# A minibinder for dTTP/UTP pyrophosphatase

The target is dTTP/UTP pyrophosphatase.

Target sequence: MEAQVFLASGSPRRKELLTQLGYQFDVLSVDVEEIHQEHETPLMYVERLSKDKAQAGVKAIEKTKNKYTPVLGSDTIVVIDGVILEKPKDFKDAKRMLLALSGRQHQVMTAVTIATPEKIRTKTVITQVWFKTLSEQEIEQYWESGEPCDKAGSYGIQGSGGRFVSRIDGSYHAVMGLPLMETDQLLHQFL

Starting binder sequence: QSEEERELLAGMSPQLQRLFRLARKMFRDPEGAINILRRYAERNNLSEEEREDIRRMIRYFREHGSEGTGELDEEDEEVMRRFFRRF

The predicted pose of the binder on its target:
Amino acid sequence: MEAQVFLASGSPRRKELLTQLGYQFDVLSVDVEEIHQEHETPLMYVERLSKDKAQAGVKAIEKTKNKYTPVLGSDTIVVIDGVILEKPKDFKDAKRMLLALSGRQHQVMTAVTIATPEKIRTKTVITQVWFKTLSEQEIEQYWESGEPCDKAGSYGIQGSGGRFVSRIDGSYHAVMGLPLMETDQLLHQFL
Amino acid sequence: QSEEERELLAGMSPQLQRLFRLARKMFRDPEGAINILRRYAERNNLSEEEREDIRRMIRYFREHGSEGTGELDEEDEEVMRRFFRRF
Repeated sequence: MEAQVFLASGSPRRKELLTQLGYQFDVLSVDVEEIHQEHETPLMYVERLSKDKAQAGVKAIEKTKNKYTPVLGSDTIVVIDGVILEKPKDFKDAKRMLLALSGRQHQVMTAVTIATPEKIRTKTVITQVWFKTLSEQEIEQYWESGEPCDKAGSYGIQGSGGRFVSRIDGSYHAVMGLPLMETDQLLHQFL
Repeated sequence: QSEEERELLAGMSPQLQRLFRLARKMFRDPEGAINILRRYAERNNLSEEEREDIRRMIRYFREHGSEGTGELDEEDEEVMRRFFRRF
């Protein structure tokens, strides 16, 4: 069975979500610098990263028989007060982020790009997310689970961090890492 | 570094040794360290030897715990970023 799309992401969540859509896919490892540039808005940043990952994947297969198979790249960021919250560097950093999110609304932005050598399309989904007020004890216990260490904003909605979320307005699956409806629509343009 | 830790890490790749030391530093409770090791194994295409090394690390944490503070230095932060950048 031949892959219909290459996934340029190591994220277990994106693998799971793309599997739910029913596509046959293989994973590509890509190495993209995730450095925010001073002139970029959060939206510009997340869209550029999704494009960079998809295009790195296109380059990775350009000398193979699969060079025209679409490549899916994606990126997800957490934004509050116009500030991008990255993955935490350590517990102190995770605590800082979770306190900043506590009792407030923030945005999660997920961009999905599908590319071939001849065609590129990007879609970005912005979801509003509300946190309950968090105690420092809850934050410490959450850190000790290990869950926040590889998550933008130091939380994952699909895991035990979901207990912090009181409301969303947008796409739950986009917050997890891949918007299902929008990804399916994009893939139909290539397949 | 105890004699048991040295015996555990002997023969493991430098990459897995760094992962072990990072996991030990990150958490007071071994559950966090164990979960990080499991996530690493899920995200990477490990050989059977590497999977066995991960299992031995998990057993070690269950028996001896971890005693980290969650505070990492700059070198540790770079190692953490390297292991989890593919998210």

Every structure and outcome here is a prediction, with no measured affinity behind it.

## Around target C149, and the binder's first helix

What does M80K do in the binder's fifth helix? The starting design has no reliable placement on the target, so M80 has no contacts to read. The mutant scores far above it and becomes the parent, the best design so far, on which further swaps are made. K80 lies against target C149 and hydrogen-bonds to the backbones of P88 and C149. Its amine can donate bonds that methionine cannot, which probably anchors the binder.

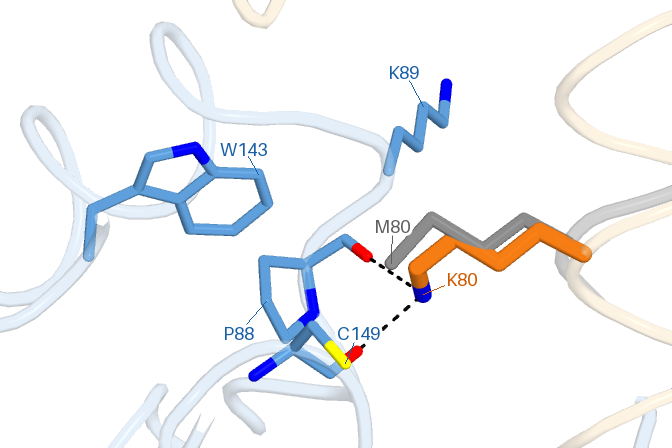
M80K near target P88, K89, W143 and C149, with the old side chain gray, the new one orange and target residues blue. Here and below, any dashes link polar atoms that lie close in one sampled model; the text goes by what most predictions agree on, which may be fewer bonds.

How does I36M fare in the third helix, where the isoleucine grazes target G146 and C149? The predicted effect is strongly negative, and the parent stays. M36 brushes only C149, a change too small to explain the drop.

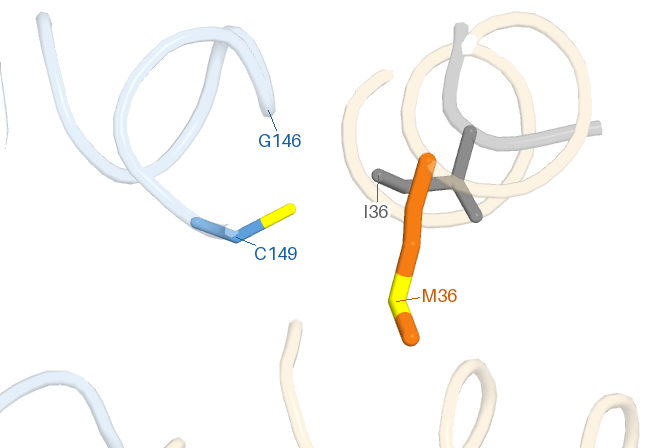
I36M beside target G146 and C149.

Does L8F matter, given that this first-helix leucine makes no lasting contact with the target? The mutant scores about level with the parent and is not kept. F8 also stays clear of the target, which likely explains the tie.

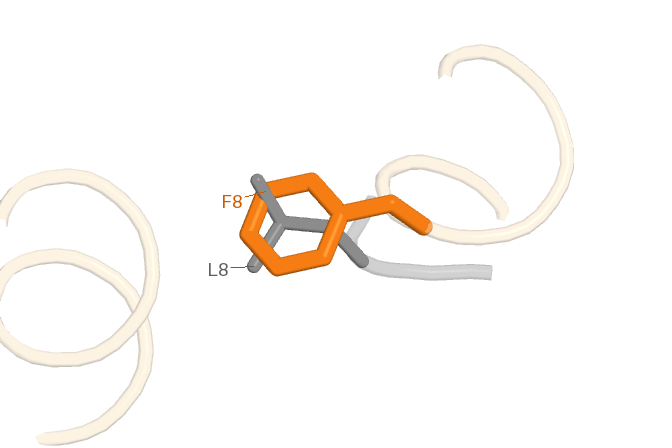
L8F, with no target residue near enough to draw.

What about F84W? This fifth-helix phenylalanine rests on target D150, and its backbone hydrogen-bonds to K87. The mutant scores far below the parent and is dropped. W84 keeps these contacts, while binder D29 settles against target E144. The larger ring may fit awkwardly, but the contacts show no clear cause.

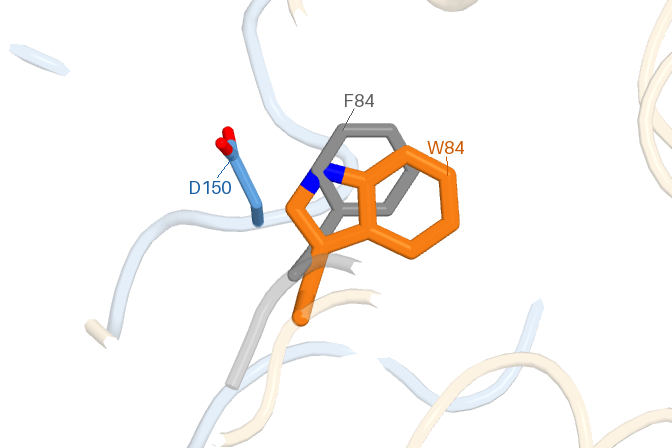
F84W next to target D150.

## The binder's loops and third helix

What follows from F27V/R39Y/E71P/E77D? Binder F27, in a loop, lies against target W143, E144 and G146. R39, in the third helix, hydrogen-bonds to the G146 backbone and forms a salt bridge with D150, close to the positive K151. Loop residue E71 grazes target D90, and E77, in the fifth helix, leans on K89 near that same acid. The effect is predicted to be strongly negative, so the parent stands. The binder loses its reliable placement. Removing the ring or the salt bridge could be responsible, but no swap is isolated.

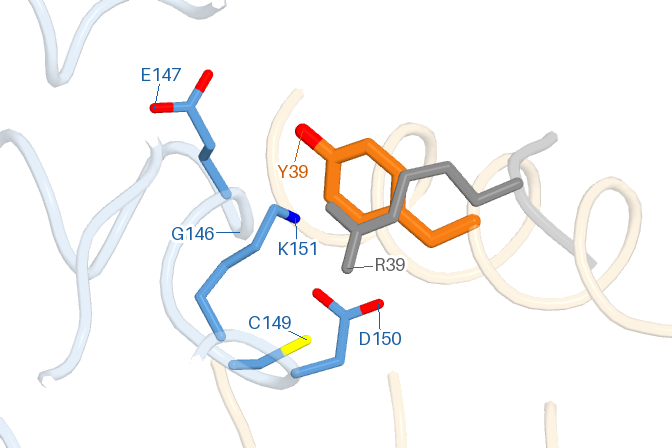
R39Y among target G146, E147, C149, D150 and K151.

And F27L alone, at the ring that covers target W143, E144 and G146? This mutant falls far below the parent and is discarded. It cannot be docked with confidence. Leucine is hydrophobic too, so the patch seems to need a broad, flat side chain.

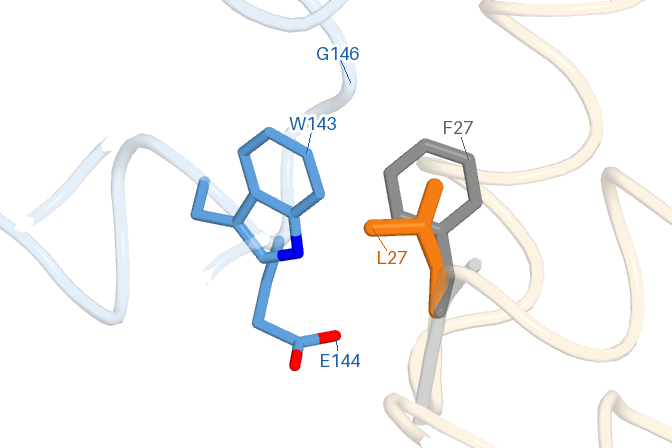
F27L facing target W143, E144 and G146.

How does N35F turn out, when this third-helix asparagine hydrogen-bonds to the backbone of target S145? The predicted effect is sharply negative, and N35 stays. No dependable binding arrangement remains. A phenyl ring cannot make that bond and may also crowd the target's backbone.

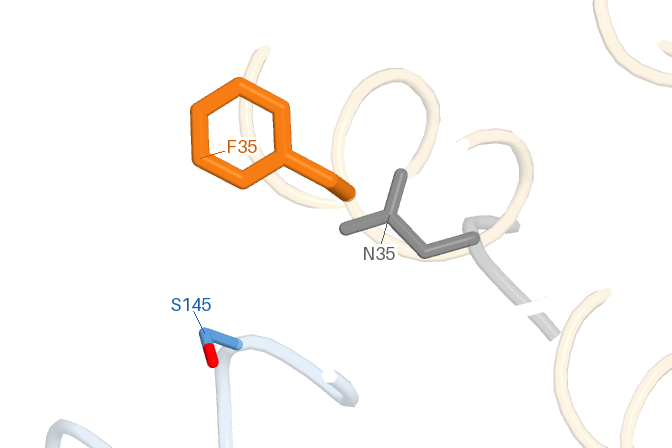
N35F by target S145.

What happens with L72W? This loop leucine sits against target D90 and hydrogen-bonds to it through its own backbone. Scoring far below the parent, the mutant is set aside. Its position on the target becomes uncertain, perhaps because tryptophan is too bulky to let the loop lie close.

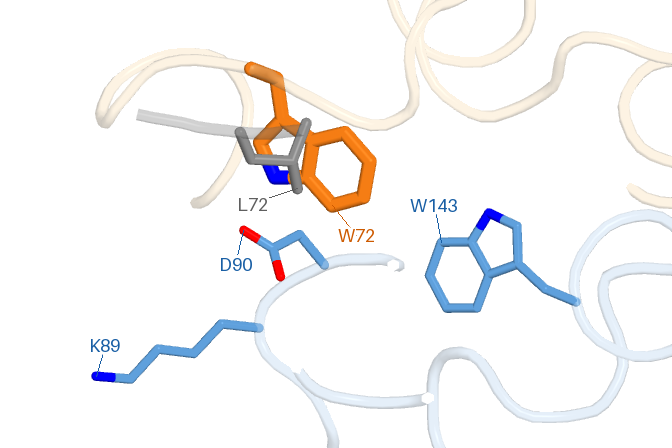
L72W near target K89, D90 and W143.

Where does Q17R/I36L/R43N/E48A land? Binder Q17 and E48, in the second and fourth helices, have no steady partners on the target. I36 grazes target G146 and C149, while R43, also in the third helix, rests on P12 and pairs with D150 near K151. The mutant scores far below the parent, which is retained. R17 and A48 remain out of contact, L36 brushes only C149, and N43 keeps P12 but loses the salt bridge. That loss is a plausible cause, though it is not tested alone.

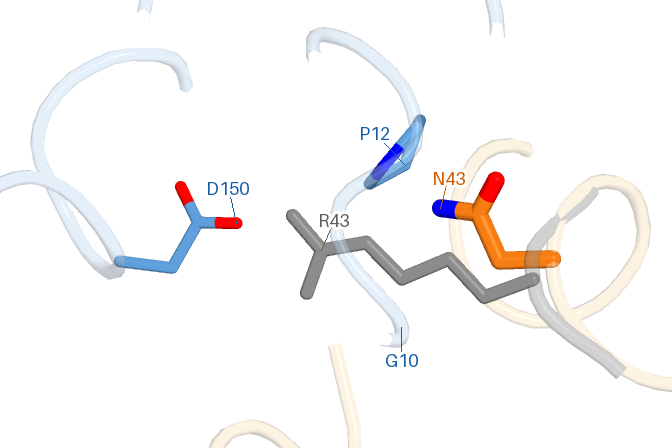
R43N with target G10, P12 and D150.

## The fifth helix and neighboring parts of the binder

What is the result of E77Q, where the glutamate leans on target K89 and sits near the acidic D90? The predicted effect is plainly positive, and this mutant becomes the parent. Q77 still lies against K89. An amide of similar size probably preserves the fit while removing repulsion from D90.

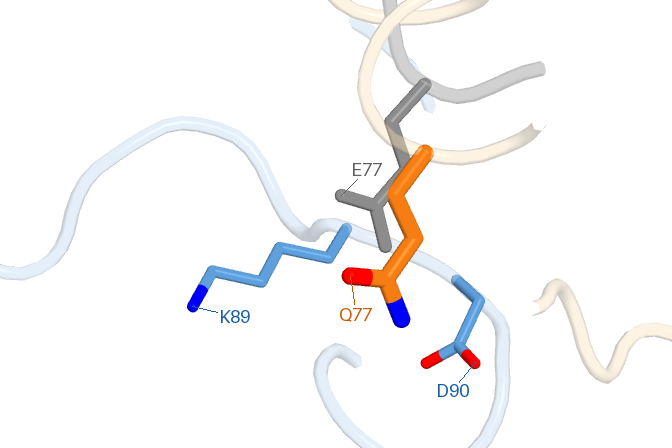
E77Q beside target K89 and D90.

Does Y60F change anything, at a fourth-helix position with no regular target contact? The predicted effect is roughly neutral, so Y60 stays. F60 does not engage the target either. Binder R86 gains a contact with target D75, with no evident benefit.

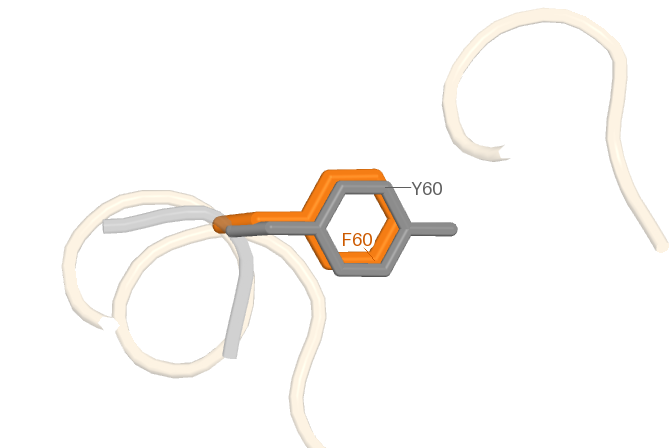
Y60F, with no target residue within drawing range.

How does R39F/K80Q/F84Y/F87E compare? Binder R39 bonds to target D150 and the G146 backbone. K80 bonds to the P88 and C149 backbones and touches K89, F84 contacts K87 and D150, and F87, at the chain's end, skims S9, G10 and S11. The mutant ends up far below the parent and is not adopted. F39 merely rests on G146, and Q80 keeps P88 and K89 but loses C149. Y84 adds contact with C149, and E87 settles against S9 and S11. The lost polar bonds may outweigh these gains, though the blame cannot be divided.

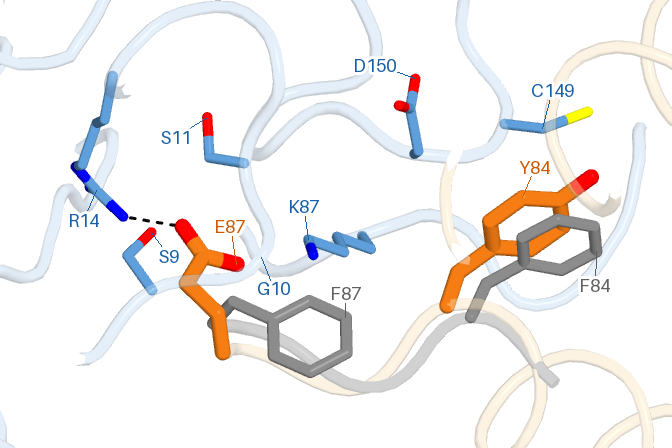
F87E and F84Y with target S9, G10, S11, R14, K87, C149 and D150.

What comes of L22I/I36M/L37V/F87I? Binder L22 and L37, in the second and third helices, make no steady target contact. I36 lightly touches target G146 and C149, and F87 skims S9, G10 and S11. The mutant scores plainly above the parent and replaces it, carrying all four swaps forward.

I22 and V37 stay off the target, M36 presses against C149, and I87 brushes A8, S9, G10, V30 and K53. Binder R28 gains a salt bridge to target E144 and Q77 a hydrogen bond to D90, while R39 loses its bond to G146 and touches E147. No single swap earns the credit. Since I36M alone scores far below its parent, its value may depend on the accompanying swaps.

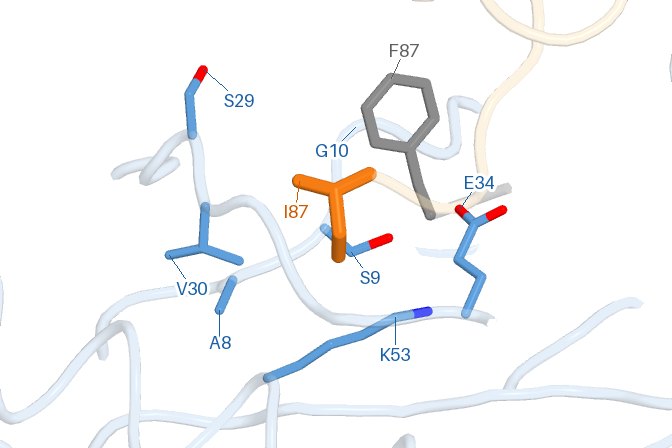
F87I among target A8, S9, G10, S29, V30, E34 and K53.

## The target's loop around D90

What does the reversal Q77E do, now that the glutamine rests on target K89 and hydrogen-bonds to D90? The predicted effect is strongly negative, and Q77 is kept. E77 still touches K89, but the bond gives way to neighboring negative charges. Both directions of this swap suggest that D90 disfavors an acid here.

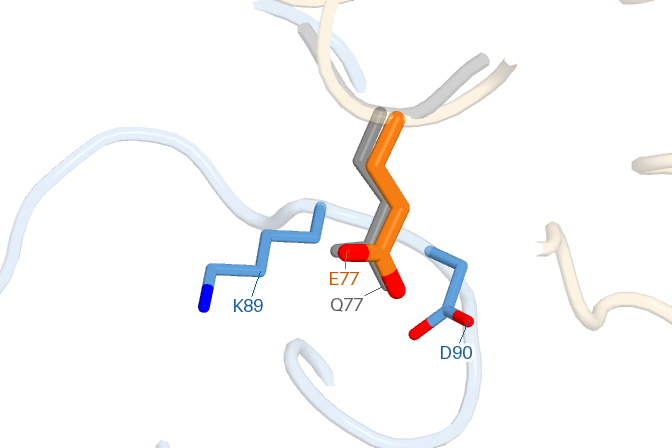
Q77E next to target K89 and D90.

How does F27M/E71D/K80N/F84M perform? Binder F27 covers target W143, E144 and G146, and E71 grazes D90. K80 bonds to the P88 and C149 backbones, while F84 bonds to K87 and lies against C149 and D150. The mutant scores far below the parent and is dropped. It has no trustworthy placement. Losing the aromatic rings and the lysine's reach could each contribute, but their effects cannot be separated.

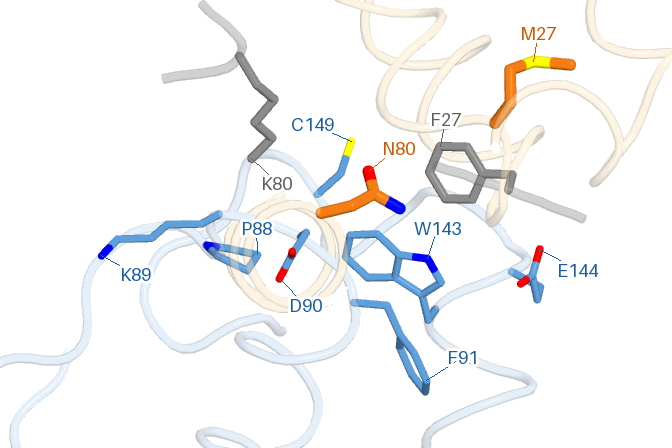
F27M and K80N, laid onto the parent's pose, with target P88, K89, D90, F91, W143, E144 and C149.

What about L72Q, at the leucine that lies against target D90 and bonds to it through the backbone? The predicted effect is heavily negative, so the parent stands. Q72 keeps these contacts, and binder R39 now sits near the like-charged target R13. The contacts give no clear explanation, though with tryptophan also scoring far lower, leucine's size and hydrophobicity may both matter.

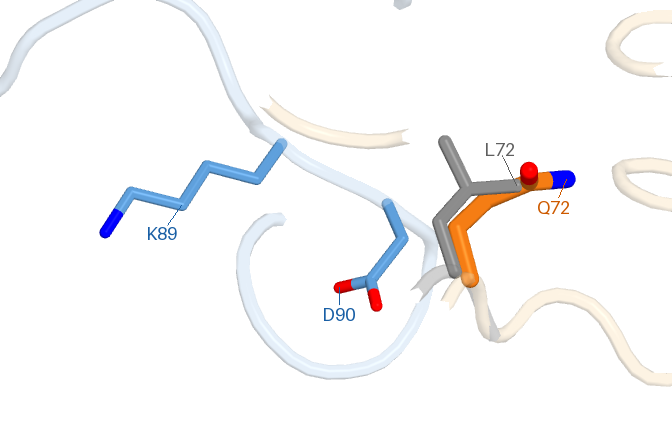
L72Q by target K89 and D90.

## The whole interface

The best design is L22I/I36M/L37V/E77Q/M80K/F87I, which scores far above the start and has a confidently predicted interface.

Final binder sequence: QSEEERELLAGMSPQLQRLFRIARKMFRDPEGAINMVRRYAERNNLSEEEREDIRRMIRYFREHGSEGTGELDEEDQEVKRRFFRRI

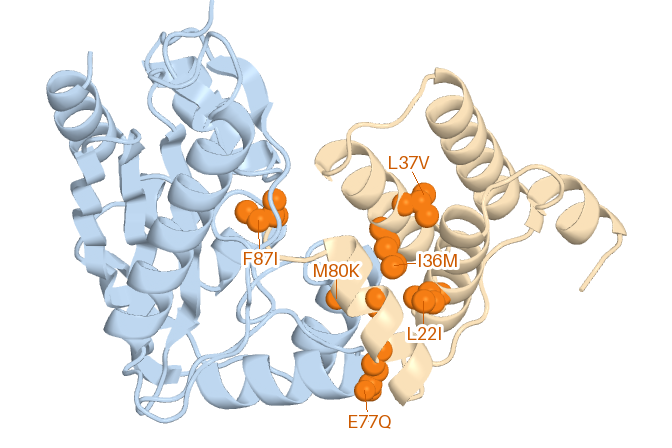
The final complex, with the target pale blue, the binder pale orange and side chains that differ from the start as orange spheres.

The predictions favor a lysine at binder position 80, reaching the backbones of target P88 and C149, and a neutral amide at 77 beside D90. They favor phenylalanine at 27 over target W143, E144 and G146, asparagine at 35 for the S145 backbone, leucine at 72 against D90, and phenylalanine at 84 against C149 and D150.

Binder arginines also pair with target acids in the final model: R28 with E144, R81 with E34, R85 with D31, and R86 with D75 and E86. None of these is tested by a swap, and R39 and R43 are changed only in groups.

The predictions argue against an acid at binder position 77, leucine at 27, phenylalanine at 35, tryptophan at 72 or 84, and glutamine at 72. Methionine at 36 is favored only alongside other swaps, and the swaps at 8 and 60, away from the target, make little difference.